Walk-through of an antibody Fv designed against a DUF4326 domain-containing protein

The target is a DUF4326 domain-containing protein from a marine sediment metagenome; the sequence shown may be one domain of it.

Target sequence: MEKVVNIGIVNGIRPYYDIYIGRGLYYPNARFSQSKWHNPFRVKKFGLKKALELYEKHIRNNVRLWNALHELKNKVLGCWCKPEPCHGDILIKLLKEKSEN

Starting antibody Fv, the first template: VH: EVQLVESGGGLVQPGGSLRLSCAASGYTSKIIGSNWVRQAPGKGLEWVGWIDVKTGEPTYAADFKRRFTFSLDTSKSTAYLQMNSLRAEDTAVYYCAKNFRDPEYGNDALDVWGQGTLVTVSS VL: DIQMTQSPSSLSASVGDRVTITCSASQDINENVNWYQQKPGKAPKVLIYFADDLESGVPSRFSGSGSGTDFTLTISSLQPEDFATYYCQQNLGFPKTFGQGTKVEIK

No laboratory measurement stands behind any of this: the structures are computed, and each effect was called from how a structure prediction model scored the interface. Residues are numbered sequentially along each chain, not by an antibody numbering scheme.

Trial 1 made two mutations in CDR-L1, VL Q27I/N30Y. In the template, VL Q27 lightly touched target Y26 and R31, and VL N30 made slight contact with target Q34. The Q27I/N30Y variant is predicted to leave this binder far better able to bind the target, and it became the new template. VL Y30 now lay against target G24 and Q34, and its side chain hydrogen-bonded to the backbone of Q34, while VL I27 only grazed Y26. Nearby, VL E31 gained a hydrogen bond to Q34, and VL D53 packed against R42. The larger, aromatic side chain at position 30 probably helped, though the two mutations were made together.

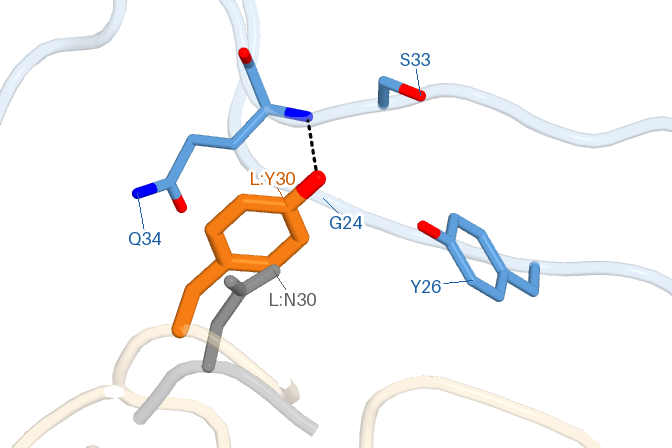
VL N30Y, with the old side chain in gray and the new one in orange, beside target residues G24, Y26, S33 and Q34 in blue. Throughout, dashed lines are the polar contacts of just the one model drawn; the text counts only contacts that most of the models share.

Trial 2 combined VH D108S with VL Y30D/F94L. VH D108, in CDR-H3, formed a salt bridge with target R42; VL Y30 held G24 and Q34 as just described; and VL F94, in CDR-L3, packed against target Y27 and P28. With all three in place, the binder plausibly binds the target far worse, by prediction, so the template was kept. VH S108 had no lasting contact, VL D30 reached only Q34, and VL L94 still covered Y27 and P28. New contacts from VH W50 and VH N107 to target Y27 did not make up the difference. The loss of a charge pair and of an aromatic surface may both have counted, but the trial cannot divide the blame.

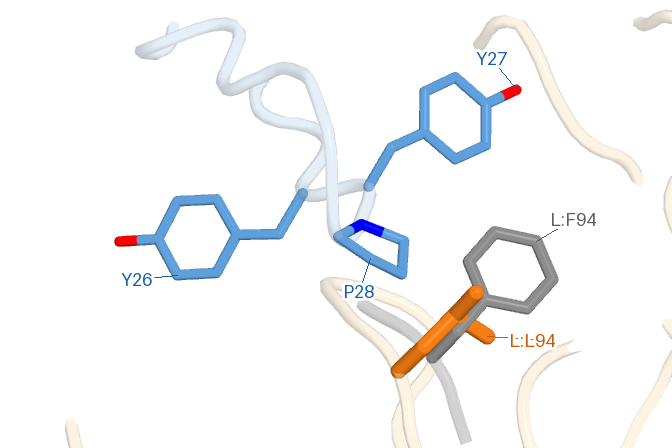
VL F94L beside target residues Y26, Y27 and P28.

Trial 3 made a single mutation, VL Y49E, at a framework position next to CDR-L2. VL Y49 had packed against target R42 and K44, both positively charged. Carrying Y49E, the binder is predicted to attach to the target more firmly, and this variant became the template. VL E49 formed salt bridges with both R42 and K44. A negative charge facing two positive ones is the likely reason.

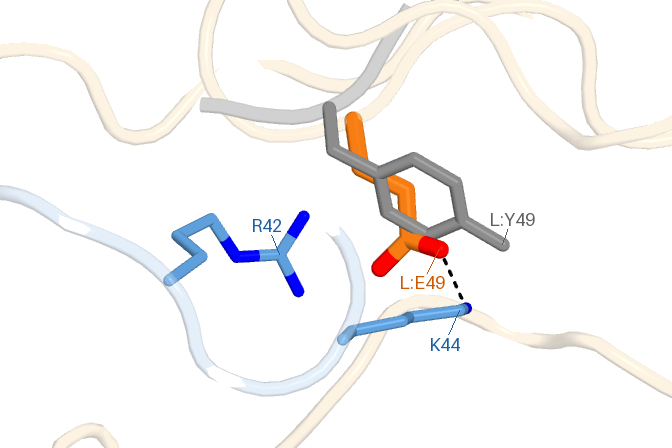
VL Y49E beside target residues R42 and K44.

Trial 4 combined VH T59I, in CDR-H2, with VL I27T/F94I. VH T59 packed against target P28, VL I27 grazed Y26, and VL F94 packed against Y27 and P28 while its backbone hydrogen-bonded with the backbone of Y26. The triple variant is thought to leave this binder less able to bind the target, a prediction that left the template unchanged. VH I59 reached Y27 as well as P28, VL I94 kept all the contacts of F94, and VL T27 touched nothing steadily. Elsewhere, VH D102 lost its salt bridge with target R42 and VH Y105 its hydrogen bond to R23, while VH E104 gained one to the backbone of H87. Those lost polar contacts may explain the drop better than anything at the mutated positions.

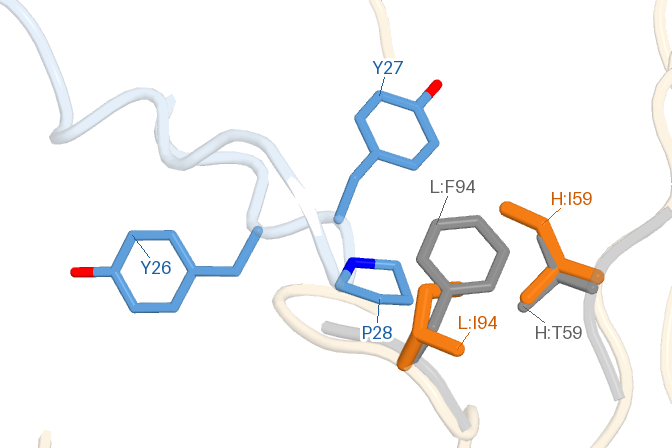
VL F94I and VH T59I beside target residues Y26, Y27 and P28.

Trial 5 returned to VL position 49 with E49D, which keeps the charge on a shorter side chain. VL E49 bridged target R42 and K44. With E49D in place, the binder plausibly binds the target about the same, by prediction, and the template stayed. VL D49 kept its salt bridge with R42 but lost the one with K44, and the salt bridge between VL E31 and target R23 also disappeared. Keeping the negative charge beside R42 was probably enough.

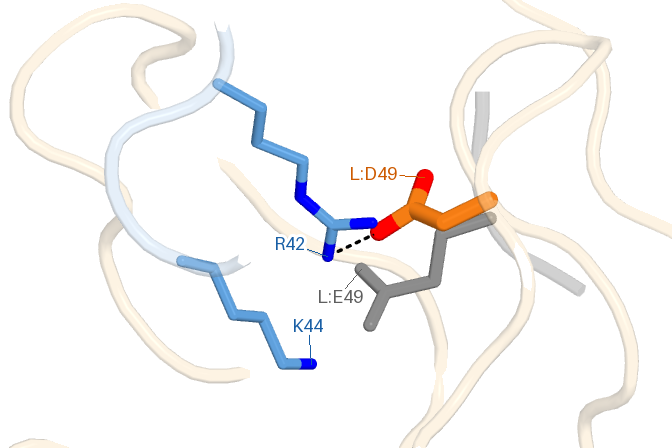
VL E49D beside target residues R42 and K44.

Trial 6 tested VL I27T alone. VL I27 did no more than graze target Y26. Carrying I27T, the binder is predicted to attach to the target with about equal firmness, so the template did not change. VL T27 had no steady contact with the target. With so little contact there to lose, a neutral result is unsurprising, and it suggests that the drop in trial 4 came mainly from the other two mutations or from the combination.

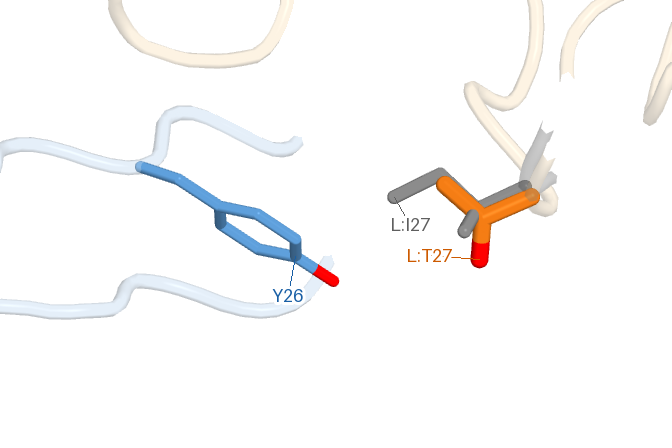
VL I27T beside target residue Y26.

Trial 7 paired VH Y105W, in CDR-H3, with VL D53W, in CDR-L2. VH Y105 packed against target R23 and R42 and hydrogen-bonded to R23 and to the backbone of N39; VL D53 formed salt bridges with R42 and K45. The Y105W/D53W variant is thought to leave this binder less able to bind the target, again a prediction, and the template was retained. VH W105 packed against R23 alone, and VL W53 lay on R42 and K45 without any charge pairing. Tryptophan is large and aromatic but carries no negative charge, so the lost salt bridges at position 53 are a likely part of the cost.

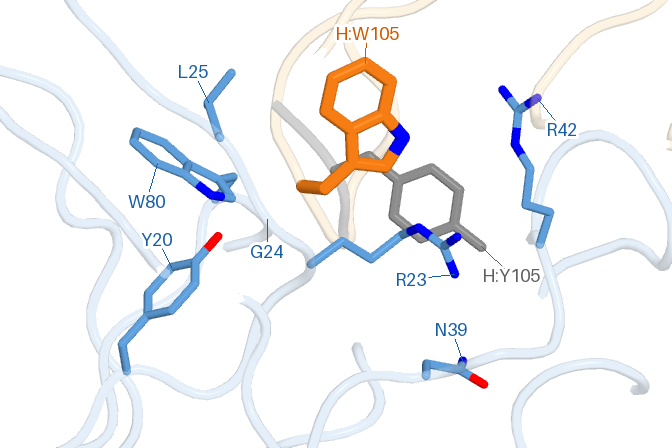
VH Y105W beside target residues Y20, R23, G24, L25, N39, R42 and W80.

Trial 8 made one mutation in CDR-L2, VL F50M. VL F50 packed against target R23 and R42. With F50M in place, the binder plausibly binds the target about the same, by prediction, and the template stood. VL M50 still packed against R23 but no longer against R42. VH D102 exchanged its salt bridge with R42 for a hydrogen bond to the backbone of V43, and VL E31 lost its salt bridge with R23. Methionine is also sizeable and nonpolar, which may be why the change was tolerated.

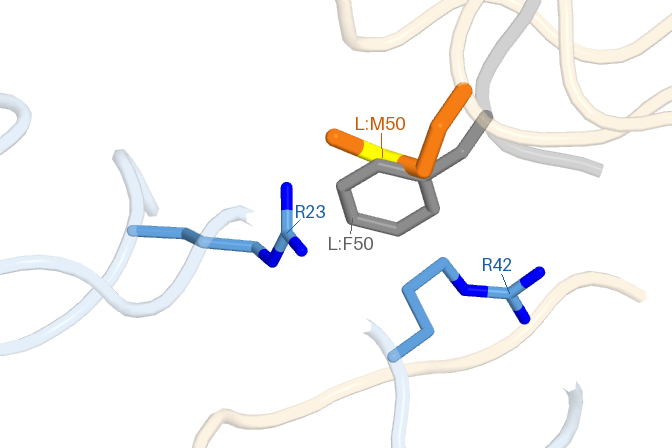
VL F50M beside target residues R23 and R42.

Trial 9 combined VL Y30D with VL D53S. VL Y30 packed against target G24 and Q34, and VL D53 bridged R42 and K45. Carrying Y30D/D53S, the binder is predicted to attach to the target less firmly, so the template stayed as it was. VL D30 kept only Q34, and VL S53 merely brushed R42 and K45. VH E104 also stopped packing against N39, and VL L92 against L25. Serine cannot supply the charge of aspartate, and aspartate lacks the aromatic bulk of tyrosine; either loss could have contributed.

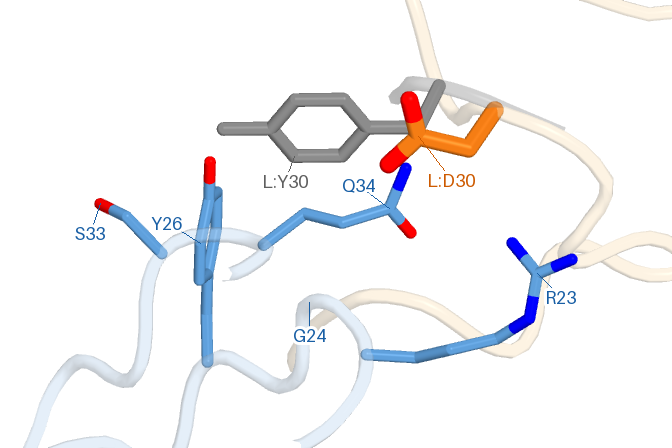
VL Y30D beside target residues R23, G24, Y26, S33 and Q34.

Trial 10 paired VL Y30N, which restores the starting residue, with VL F50T. VL Y30 packed against target G24 and Q34, and VL F50 against R23 and R42. The Y30N/F50T variant is thought to leave this binder less able to bind the target, by prediction, and it was not carried forward. VL N30 held only Q34, while VL T50 hydrogen-bonded to R42. VL N32 gained a hydrogen bond to R23 and VH P103 a contact with V43, but VH Y105 lost its hydrogen bond to R23 and VL E31 its salt bridge there. Both mutations replaced an aromatic side chain with a smaller one, which probably reduced the buried surface.

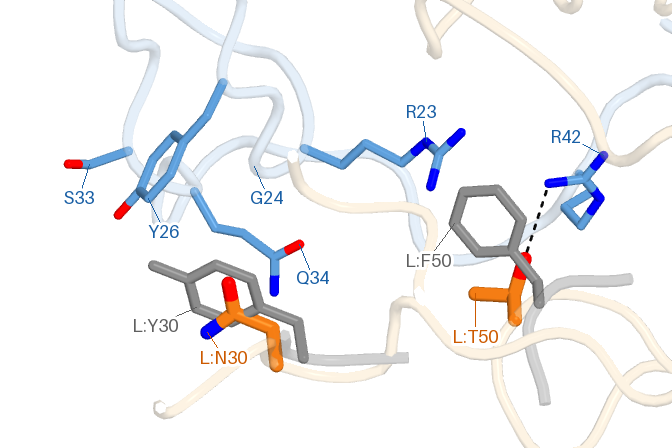
VL Y30N and VL F50T beside target residues R23, G24, Y26, S33, Q34 and R42.

Trial 11 tested VH Y105D. VH Y105 packed against target R23 and R42 and hydrogen-bonded to R23 and to the backbone of N39. With Y105D in place, the binder plausibly binds the target about the same, by prediction, and the template was kept. VH D105 packed against R23 and formed a salt bridge with it, and VH P103 gained a contact with V43. VH D102 lost its salt bridge with R42, and VL E31 its own with R23. The new charge pair may have offset the loss of tyrosine's wider contacts.

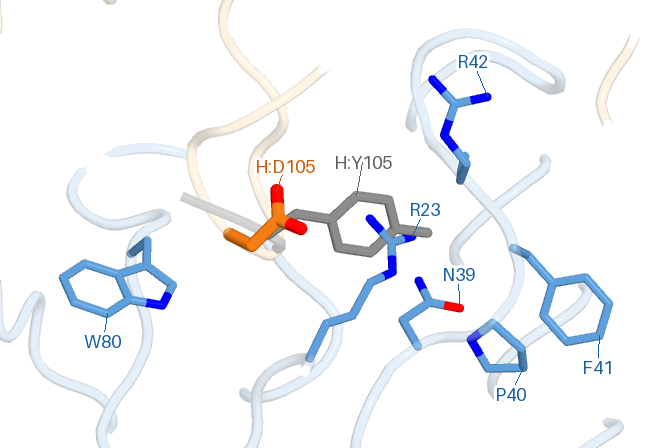
VH Y105D beside target residues R23, N39, P40, F41, R42 and W80.

Trial 12 combined VH E104Q, in CDR-H3, with VL Y30H/F94L. VH E104 hydrogen-bonded to target N39 and packed against N39 and H87; VL Y30 lay on G24 and Q34; and VL F94 packed against Y27 and P28, with its backbone bonded to that of Y26. Carrying all three, the binder is predicted to attach to the target less firmly, and the template remained. VH Q104 kept N39 but exchanged H87 for V43, VL H30 kept only Q34, and VL L94 kept every contact of F94. Farther off, salt bridges from VH D102 to R42 and from VH D108 to K44 were lost, as was the hydrogen bond from VH Y105 to R23. Weaker charge pairing is a plausible cause, but no single mutation can be blamed.

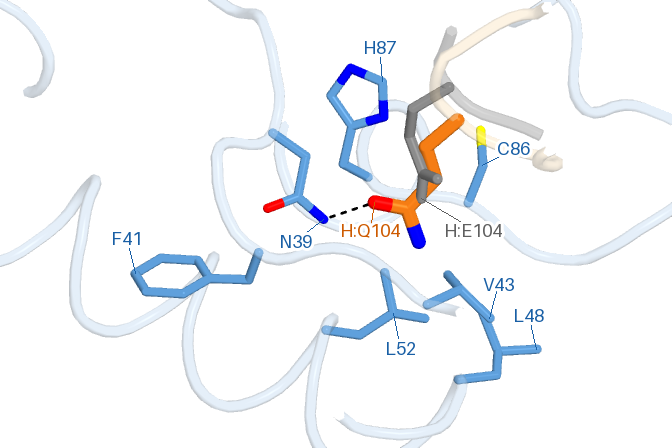
VH E104Q beside target residues N39, F41, V43, L48, L52, C86 and H87.

Trial 13 made three mutations in CDR-H3, VH E104D/D108N/D111E. VH E104 held target N39 and H87 as before, VH D108 formed salt bridges with R42 and K44, and VH D111 formed one with K44. The triple variant is thought to leave this binder better able to bind the target, by prediction, and it became the template. VH D104 only skimmed R23, V43, C81, C86 and H87; VH N108 hydrogen-bonded to R42; and VH E111 kept the salt bridge with K44. VH Y105 lost its hydrogen bond to R23. These contacts look no richer than the old ones, so they do not explain the gain, and it cannot be assigned to any one mutation.

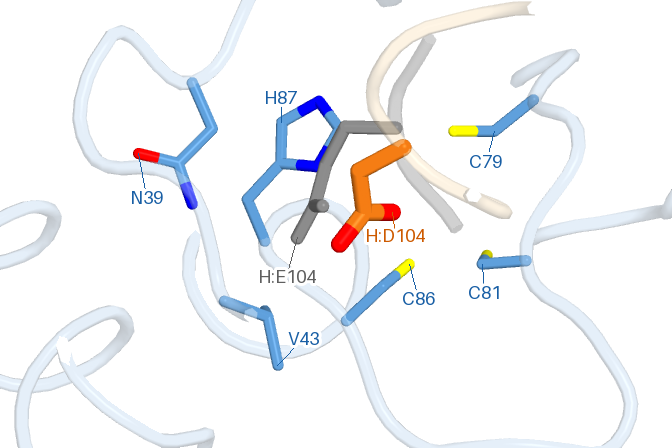
VH E104D beside target residues N39, V43, C79, C81, C86 and H87.

Trial 14 paired VH P103D, in CDR-H3, with VL E49Y, which restores the starting residue. VH P103 lightly touched target W80 and C81, and VL E49 packed against R42 and bridged both R42 and K44. With P103D/E49Y in place, the binder plausibly binds the target worse, by prediction, so the template held. VH D103 packed against V43, while VL Y49 kept only its packing against R42. Losing the negative charge at position 49 is a likely factor, in line with trial 3, but P103D was not tested alone.

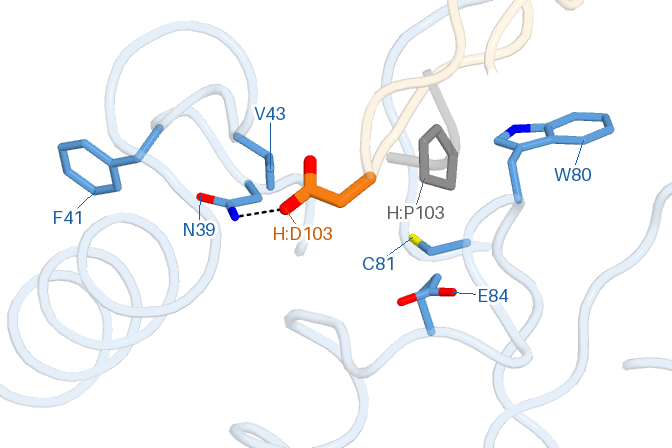
VH P103D beside target residues N39, F41, V43, W80, C81 and E84.

Trial 15 made one mutation, VL I27Q, also a return to the starting residue. VL I27 grazed target Y26. Carrying I27Q, the binder is predicted to attach to the target with about equal firmness, and the template was unchanged. VL Q27 grazed Y26 just as isoleucine had, though VL F50 no longer packed against R23. The side chain at 27 seems to matter little, which hints that N30Y supplied most of the gain in trial 1.

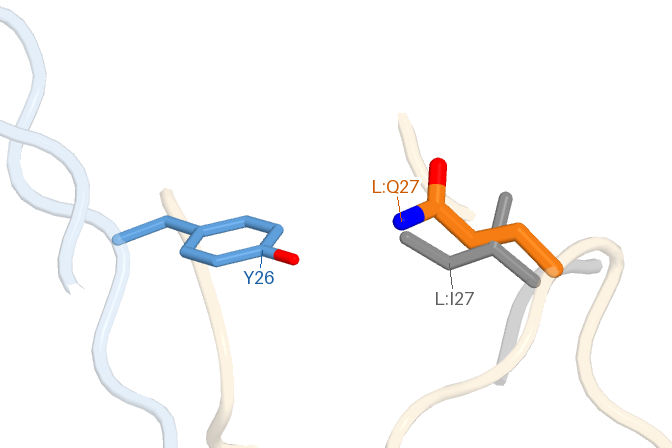
VL I27Q beside target residue Y26.

Trial 16 changed two neighbors in CDR-L3, VL G93K/F94H. VL G93 made slight contact with target Y26, and VL F94 packed against Y27 and P28. The G93K/F94H variant is thought to leave this binder less able to bind the target, by prediction, and it was set aside. VL K93 packed against Y26, and VL H94 kept Y27 and P28 and added a backbone hydrogen bond with Y26. VH W50, T55 and T59 gained contacts with Y27, I9 and P28 respectively. Against that, VH N108 lost its hydrogen bond to R42, VL E31 its hydrogen bond to Q34, and VL Y30 its packing against G24. Contacts at the mutated positions do not explain the drop; the losses elsewhere may.

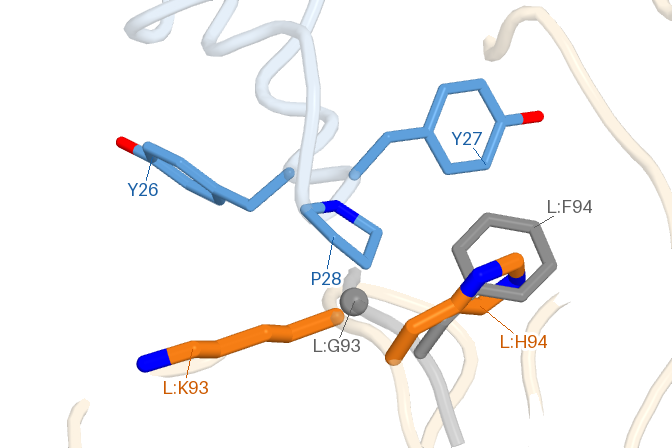
VL F94H and VL G93K beside target residues Y26, Y27 and P28.

Trial 17 combined VH N108S with VL F94L. VH N108 hydrogen-bonded to target R42, and VL F94 packed against Y27 and P28. With N108S/F94L in place, the binder plausibly binds the target worse, by prediction, and the template stayed. VH S108 only brushed K44. VL L94 kept Y27 and P28 and gained a backbone hydrogen bond with Y26, and VL I27 now packed against Y26. VL E49 lost its packing against R42, and VL E55 its salt bridge with K44. The smaller serine's loss of R42 is one plausible cause.

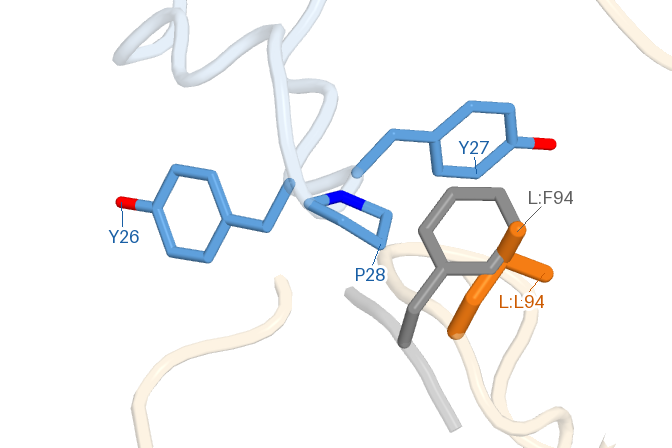
VL F94L beside target residues Y26, Y27 and P28.

The overall best design is therefore the one from trial 13, carrying VL Q27I/N30Y/Y49E and VH E104D/D108N/D111E. It is predicted to bind far better than the starting antibody.

Final design: VH: EVQLVESGGGLVQPGGSLRLSCAASGYTSKIIGSNWVRQAPGKGLEWVGWIDVKTGEPTYAADFKRRFTFSLDTSKSTAYLQMNSLRAEDTAVYYCAKNFRDPDYGNNALEVWGQGTLVTVSS VL: DIQMTQSPSSLSASVGDRVTITCSASIDIYENVNWYQQKPGKAPKVLIEFADDLESGVPSRFSGSGSGTDFTLTISSLQPEDFATYYCQQNLGFPKTFGQGTKVEIK

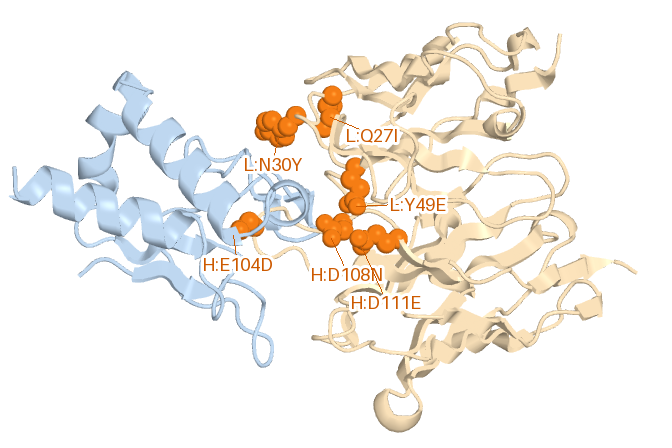
The whole final complex, with the target in pale blue, the binder in pale orange and the side chains that differ from the start as orange spheres.

What this target seems to want, as far as the predictions go, is negative charge facing its basic residues R23, R42, K44 and K45. VL position 49 is the clearest case: glutamate was favored over tyrosine, and aspartate did about as well. VL D53 also appears worth keeping, since tryptophan and serine there both appeared in losing pairs. In the final model, VH D102 and E111 and VL E31 and E55 add further salt bridges. Charge is not required everywhere, however: VH N108 belongs to the best design and reaches R42 through a hydrogen bond, whereas serine at 108 appeared only in losing combinations.

The second need is aromatic surface. VL Y30 covers target G24 and Q34, and aspartate, asparagine and histidine there all came with weaker predictions, though always alongside other mutations. VL F94 sits on Y27 and P28; leucine, isoleucine and histidine kept those contacts yet never appeared in a winning variant, so phenylalanine is the safer choice, for reasons the contacts leave open. VL position 50 accepted methionine in place of phenylalanine, while threonine appeared in a losing pair.

Other positions are more forgiving. VL position 27 took isoleucine, threonine or glutamine with little change, and VH position 105 took tyrosine or aspartate, although tryptophan was part of a losing pair. The predictions favor avoiding mutations that remove acidic side chains facing R42, K44 and K45, or that shrink VL Y30. The benefit of VH E104D/D108N/D111E is best treated as belonging to the set until each mutation is tested alone.